Tuning a minibinder against a bacterial thioesterase domain

An arginine sits among acidic and hydrophobic side chains on the beta strands of our target, a thioesterase domain-containing protein from an Alphaproteobacteria bacterium. Facing it is a minibinder of 91 residues. All structures and binding changes here are computed by a model, not measured.

Target: MRTGKGRRQVMPEEKKKRGMPDGMTRLQLMQDKRSNVQSMTDLMDVELDAFDRGWARLLCYPGEKHRNPSFNVHGGYGATVLDGVMGWALISTLAEEEVFTTVDLNIKYLRAMKADGTVYVAHGKVIDTQGRTVITDGTIVDPDGRICVYGTATCRIVRPRS

Starting binder: MSEGERELERALERLRELAAASSSAAIRESASSGRAEIDDRELRVTYRSKEIARAFVRVAARWIETEAYGRYRLFVAPSGGLYTVIVRRAG

Predicted complex (target, then binder):
């Protein structure tokens, strides 16, 4: 291979400029742990379990590092998990190069979560999209199907070419 | 053997069947690598690997949601370098 002198020789367009793949691909890479993700979700001990266009599901393993001083799971855990799963639901609908920002996050705490080994499930879904504005909601449920935390978020889609 | 134990034996059999049929290698391994203990209230499956234990949790959570709704609670108890998945009867 000729290098160092003359121009760099790359065979035709093999080295495509990296960009953000479409949202379903991004979620698959996250689930396969093939994206470079050092993130809040690692700290919250959650696992992307299932997704499709418009929704996502996480398994949640709150433990001692997520508790408040009284052994209950800190309210911030639930808020962070819901922000994440609603954001992942939105990501599933994004085209290449699209990203988003969260405009607001609203949380209702309905039942205490315990850091006692109980496994929780978080669900997030896109409710509606108007132009670049997206409304999402989500729940964290215990194994009995009871809702522990409910949330909503407003997000704004960002398209780099416009 | 009590009826509760028989129910949980059937649950274990079903969970292992679902795990063995998965396209995920970690989930398939969870079907055969855990040591199971059953009493009349709960099934406990103990693994040496956190990854494999959590693979079994994925099967159990999906099974509860789809086939056994409202009947079980699900826990993971790490202790002494081992990881026990617990499927406990609700109520």
């Amino acid at each position: 291979m000729r290098t160092g002198k003359g121009r760099r020789q790359v065979m035709p367009e093999e080295k495509k400029k990296r960009g953000m793949p479409d949202g379903m691909t991004r979620l698959q890479l996250m689930q396969d742990k093939r994206s470079n993700v050092q993130s809040m979700t690692d700290l919250m001990d959650v696992e992307l379990d299932a997704f499709d266009r418009g929704w996502a599901r996480l398994l949640c393993y709150p433990g001692e590092k997520h508790r408040n001083p009284s052994f209950n799971v800190h309210g911030g855990y639930g808020a962070t998990v819901l922000d994440g799963v609603m954001g992942w639901a939105l990501i599933s609908t994004l085209a290449e190069e699209e990203v988003f920002t969260t405009v607001d996050l609203n949380i209702k705490y309905l039942r205490a979560m315990k850091a006692d080994g109980t496994v929780y499930v978080a669900h997030g879904k896109v409710i509606d999209t108007q132009g670049r504005t997206v409304i999402t909601d989500g729940t964290i449920v215990d194994p009995d199907g009871r809702i522990c935390v409910y949330g909503t978020a407003t997000c704004r889609i960002v398209r780099p070419r416009s | 053997m009590s009826e509760g134990e028989r129910e949980l034996e059937r649950a274990l059999e079903r969970l292992r069947e679902l795990a063995a049929a998965s396209s995920s290698a970690a989930i398939r391994e969870s079907a055969s690598s855990g040591r199971a203990e059953i009493d009349d209230r709960e099934l406990r499956v103990t693994y040496r690997s956190k990854e494999i234990a959590r693979a079994f949790v994925r099967v159990a959570a999906r099974w509860i949601e789809t086939e056994a709704y409202g009947r079980y609670r699900l826990f993971v108890a790490p202790s002494g370098g081992l990881y026990t998945v617990i499927v406990r009867r609700a109520g």

From the binder's third helix, E65 pairs with that arginine, target R57, while R54 and R58 pair with target D45 and D49. The binder's third strand makes backbone hydrogen bonds to target G117 and V119. Each design applies one or more swaps to the parent sequence, meaning the best binder so far, and is compared with it.

Taken alone, L74S may well bind less tightly than the parent sequence, the model predicts. In the third strand, L74 makes a backbone hydrogen bond with target V119 and rests against V119 and P143. The serine variant cannot be placed reliably. Serine has the same backbone groups, so the missing hydrophobic side chain is the likely cause.

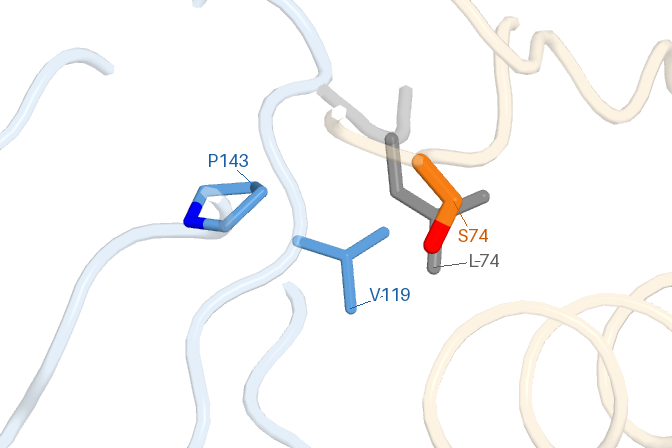
L74S laid onto the parent's pose, with the old side chain in gray, the new one in orange, and target V119 and P143 in blue. In every panel, a dashed line is a polar contact in that particular model; a bond that most other predictions lack is treated as absent in the text.

With A61S, predicted affinity rises sharply. The alanine, in the third helix, only grazes target L59, whereas serine forms a hydrogen bond with target R57. A hydroxyl seems to offer the arginine another partner while adding little bulk. A61S joins the parent sequence.

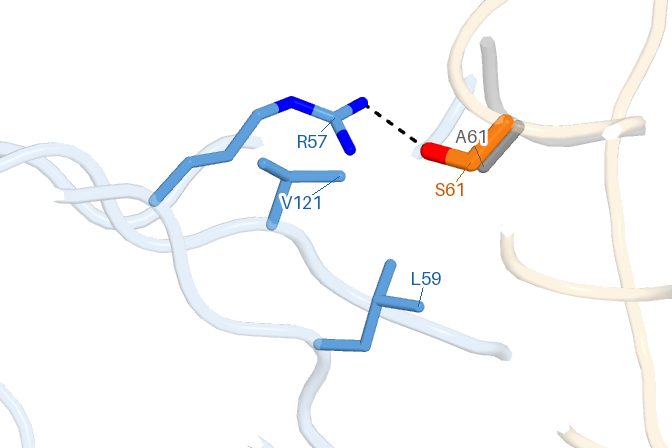
A61S beside target R57, L59 and V121.

For R58N, computed affinity is far lower than the parent's. Binder R58 reaches from the helix to lie against target L59 and holds D49 by both a salt bridge and a hydrogen bond to its backbone. Asparagine yields no dependable complex, probably because it lacks the reach and the charge.

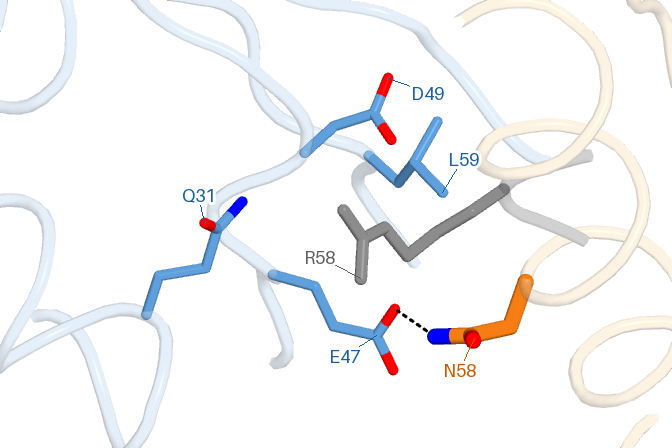
R58N with target Q31, E47, D49 and L59.

If R54Q is made, binding is expected to be much poorer. A helical turn earlier, binder R54 pairs with target D45 and leans on Y61. Neutral glutamine cannot form that salt bridge, but the variant's placement is too uncertain to show whether this is the cause.

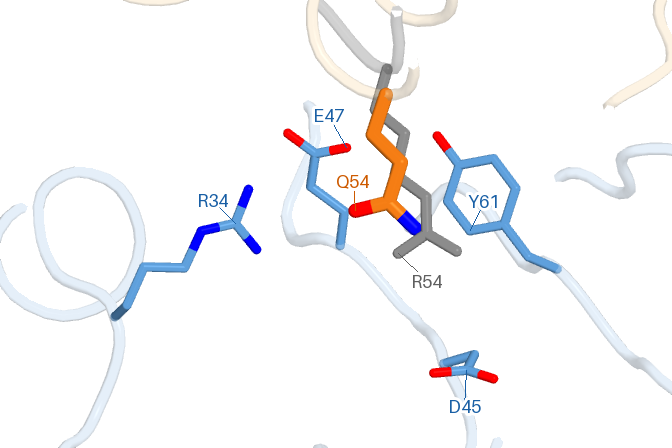
R54Q with target R34, D45, E47 and Y61.

The binding prediction for V57Q is a large loss. This helix valine nestles against target Y61 and V119, and with glutamine the model finds no convincing fit. A longer, polar side chain presumably suits those hydrophobic neighbors poorly.

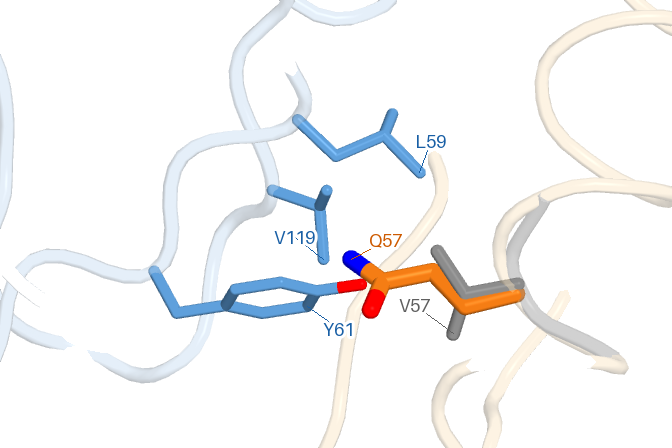
V57Q laid onto the parent's pose, near target L59, Y61 and V119.

L74V/F75Y alters the binder's third strand, and its modelled grip loosens greatly. In the parent, L74 touches target V119 and F75 lies over target G117 and T118. The variant has no trustworthy pose. Shortening the leucine may cost packing, though this design alone cannot separate the two swaps.

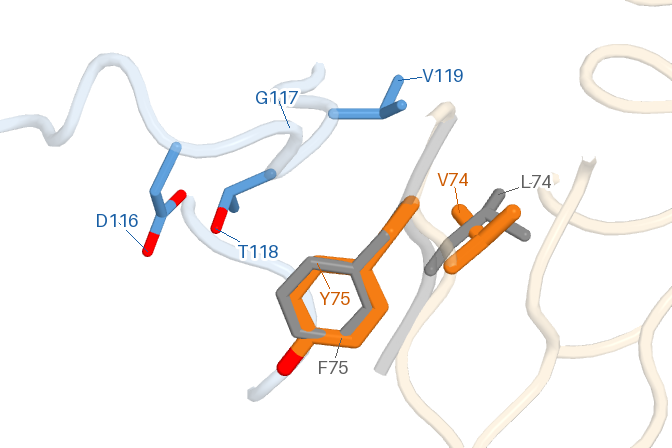
L74V/F75Y along target D116, G117, T118 and V119.

Taken together, I64Q/G70R is predicted to bind more tightly than the parent sequence. Helix position 64 only brushes target P143, before and after. In the binder's loop, G70 scarcely reaches target P143 and D144, while the new arginine rests on G145, and binder R73 stops packing against D144. The added loop contact may help, but neither swap is tested alone. Both are carried forward.

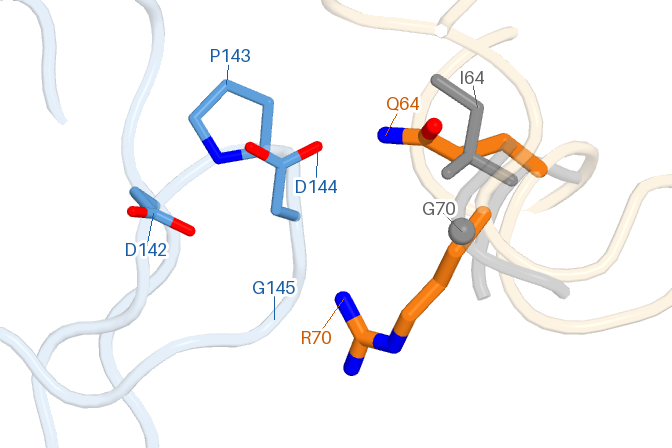
I64Q/G70R near target D142, P143, D144 and G145.

Modified through V57R/E65N, the binder falls steeply in predicted affinity. These helix swaps remove the valine that touches target Y61 and V119 and the glutamate that pairs with target R57. No reliable complex emerges, and either change could be responsible.

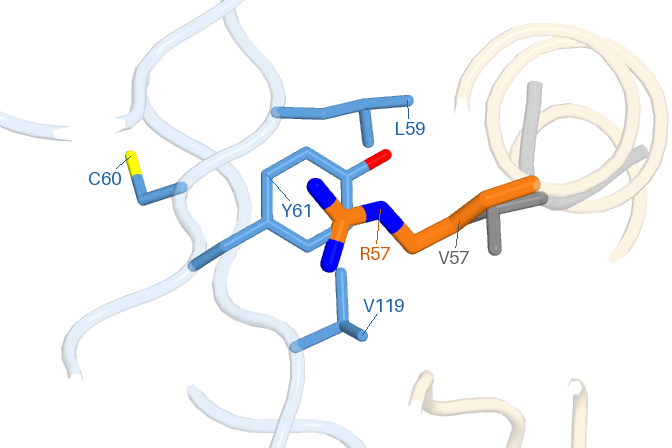
The V57R swap laid onto the parent's pose, with target L59, C60, Y61 and V119.

For R54K/R58L, modelled affinity is lower than the parent's. Lysine trades the arginine's contacts with target D45 and Y61 for a salt bridge to E47 and a hydrogen bond to the V46 backbone. Leucine lies against target E47, D49 and L59 but cannot make the polar bonds to D49. Elsewhere, binder K50 picks up target D45, while binder S61 loses its bond to target R57 and binder V57 leaves target Y61. The new contacts apparently do not repay the lost ones.

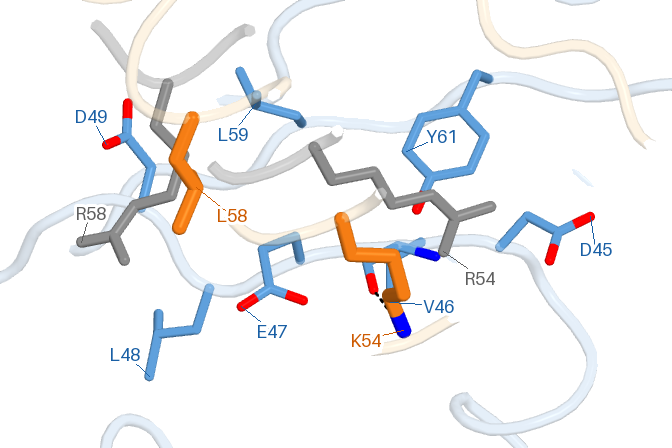
R54K/R58L with target D45 through D49, L59 and Y61.

If E65K is made, the model expects much poorer binding. The salt bridge to target R57 gives way to a glancing contact between two positive side chains. Binder S61 also loses its bond to that arginine, and binder R58 its bonds to target D49, suggesting that the charge reversal unsettles contacts along the helix.

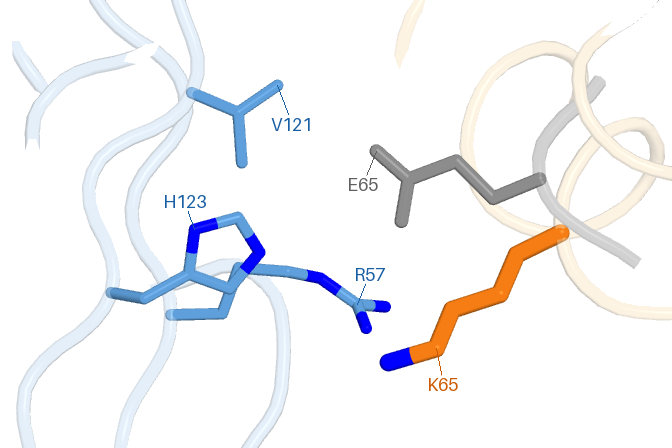
E65K beside target R57, V121 and H123.

The binding prediction for E51D is essentially no change. Neither acid makes a lasting target contact from this helix position, which may be why the shorter side chain matters so little. The parent keeps E51.

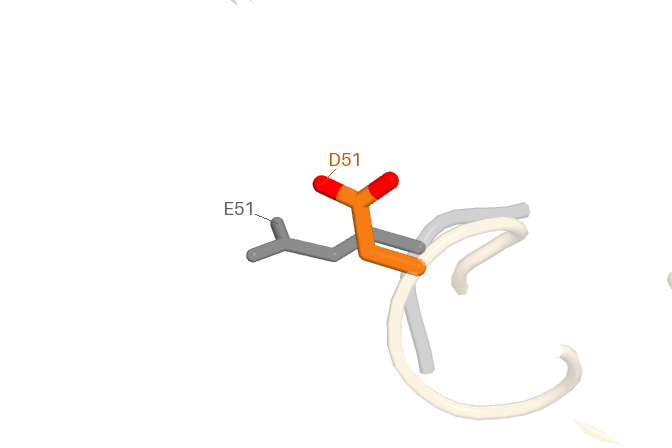
E51D, with no target residue close enough to be drawn.

F75M alters the binder, and its computed grip stays about as it was. Methionine covers target G117 and T118, as phenylalanine does, and also reaches D116. In the binder's loop, R71 settles against target D144 and G145 as R70 lets go of G145. An aromatic ring appears unnecessary at position 75, but with no clear gain, F75 stays.

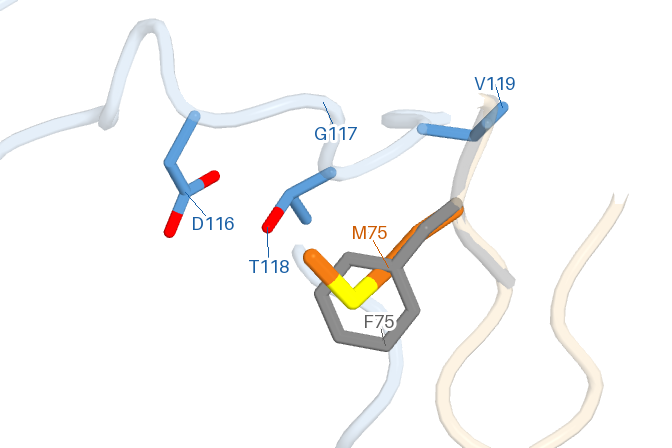
F75M along target D116, G117, T118 and V119.

On its own, E65V is predicted to bind less tightly than the parent sequence. Valine gives up the salt bridge to target R57 and finds no stable contact in its place. The penalty is milder than with lysine, plausibly because valine removes an attraction without adding a repulsion.

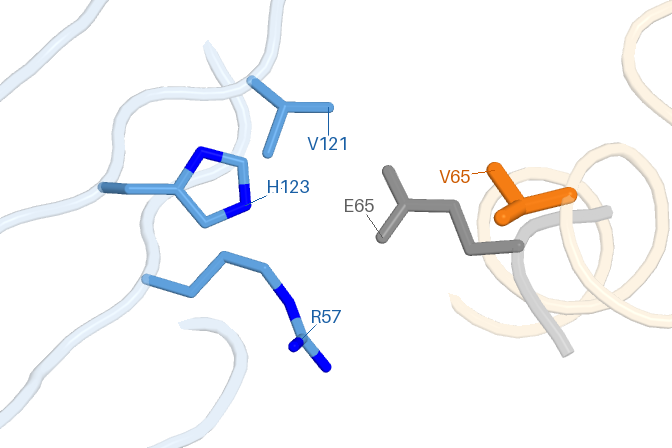
E65V beside target R57, V121 and H123.

With R54E/E65A, computed affinity drops a long way. The parent's salt bridges to target D45 and R57 can no longer form, and the model cannot settle on a pose. An acid near target D45 and E47 may also be repelled, though the effects of the two swaps are not separated.

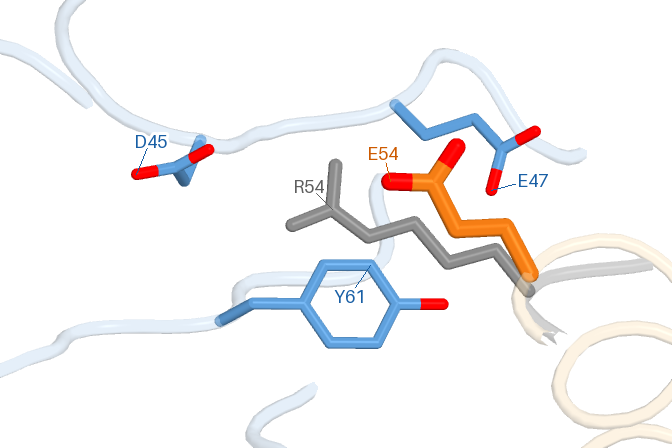
The R54E swap laid onto the parent's pose, with target D45, E47 and Y61.

For F75Y, predicted affinity is similar to the parent's, and the swap is not kept. Tyrosine lies over target G117 and T118 just as phenylalanine does, and its hydroxyl adds no contact. This points to L74V as the likelier source of the L74V/F75Y loss, although the parent has changed since then.

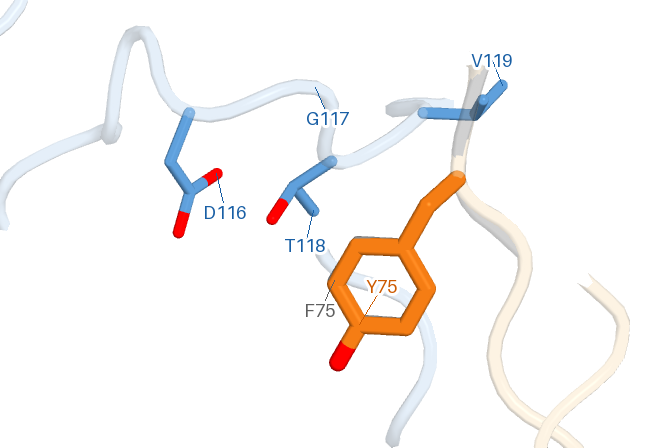
F75Y along target D116, G117, T118 and V119.

If K50P is made, binding is expected to be poorer. Binder K50 only skims target D45, and proline holds no steady contact. Binder E51 gains a salt bridge to target R34 and binder R71 a hydrogen bond to the target P143 backbone, while binder R70 leaves G145. These shifts do not clearly explain the loss. Proline, which lacks a backbone amide hydrogen, may disturb the helix.

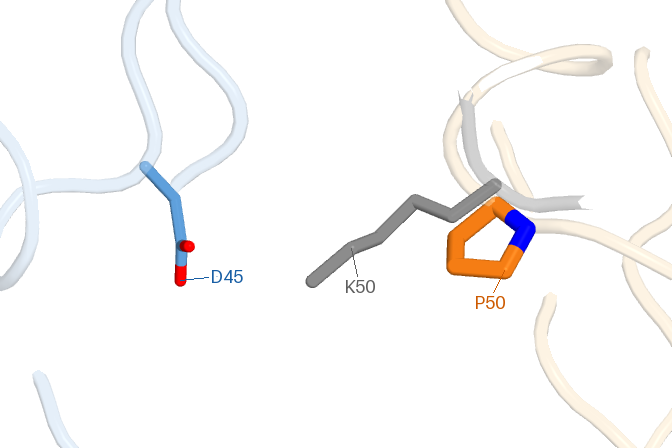
K50P near target D45.

The binding prediction for R54G is a gain. Glycine gives up the salt bridge to target D45 and hardly meets E47 and Y61, but its neighbors on the helix engage: K50 pairs with target D45, E51 touches target K33, and R58 reaches target Q31. Binder V57 and R70 lose their packing against target Y61 and G145, respectively. Removing the side chain may let the helix settle in a way that the bulkier glutamine does not allow. The swap is kept.

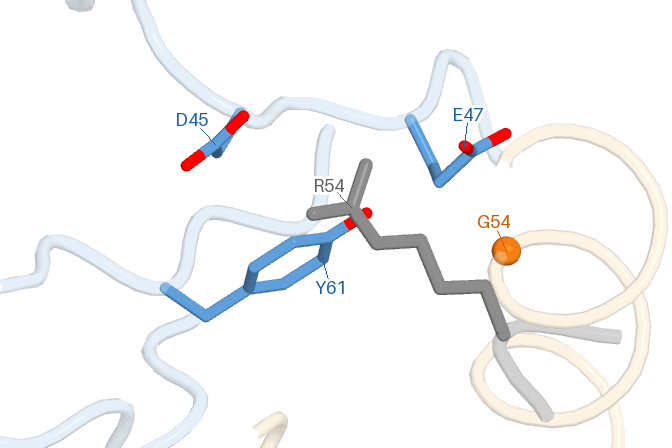
R54G with target D45, E47 and Y61.

The best design overall is R54G/A61S/I64Q/G70R. It is predicted to bind far better than the starting binder, and its interface is modelled with confidence.

Final binder: MSEGERELERALERLRELAAASSSAAIRESASSGRAEIDDRELRVTYRSKEIAGAFVRVASRWQETEAYRRYRLFVAPSGGLYTVIVRRAG

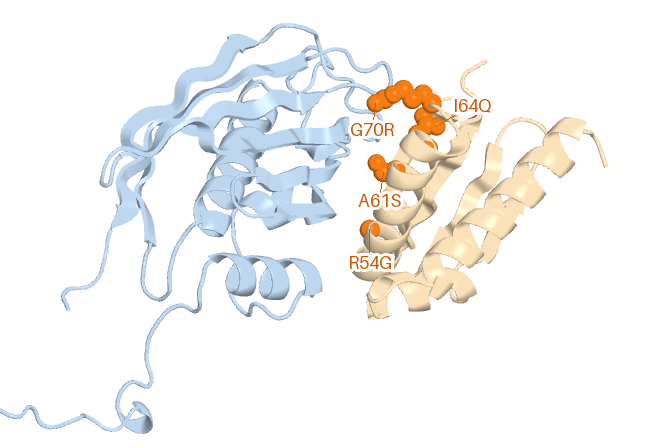
The final complex, with the target in pale blue, the binder in pale orange, and the side chains that differ from the start as orange spheres.

The predictions favor a helix that meets this target's charges with complementary partners. Target R57 is best served by a glutamate at binder position 65 and a small hydroxyl at 61. Target D49 suits a long, positive arginine at binder position 58, joined in the final model by R62, while binder K50 takes care of target D45. Around target V119, the model prefers hydrophobic side chains, valine at binder position 57 and leucine at 74, with the backbones of binder L74 and V76 bonded to the target's loop. Binder R70 and R73 add polar contacts at target P143 and D144.

Binder position 75 accepts phenylalanine, tyrosine or methionine, and 51 tolerates either acid, at least while R54 is present. At 54, glycine scores above arginine and glutamine far below, so a salt bridge in a model does not prove that a residue is needed. The predictions argue against polar swaps at binder positions 57 and 74, a short neutral residue at 58, removing or reversing the charge at 65, and proline at 50.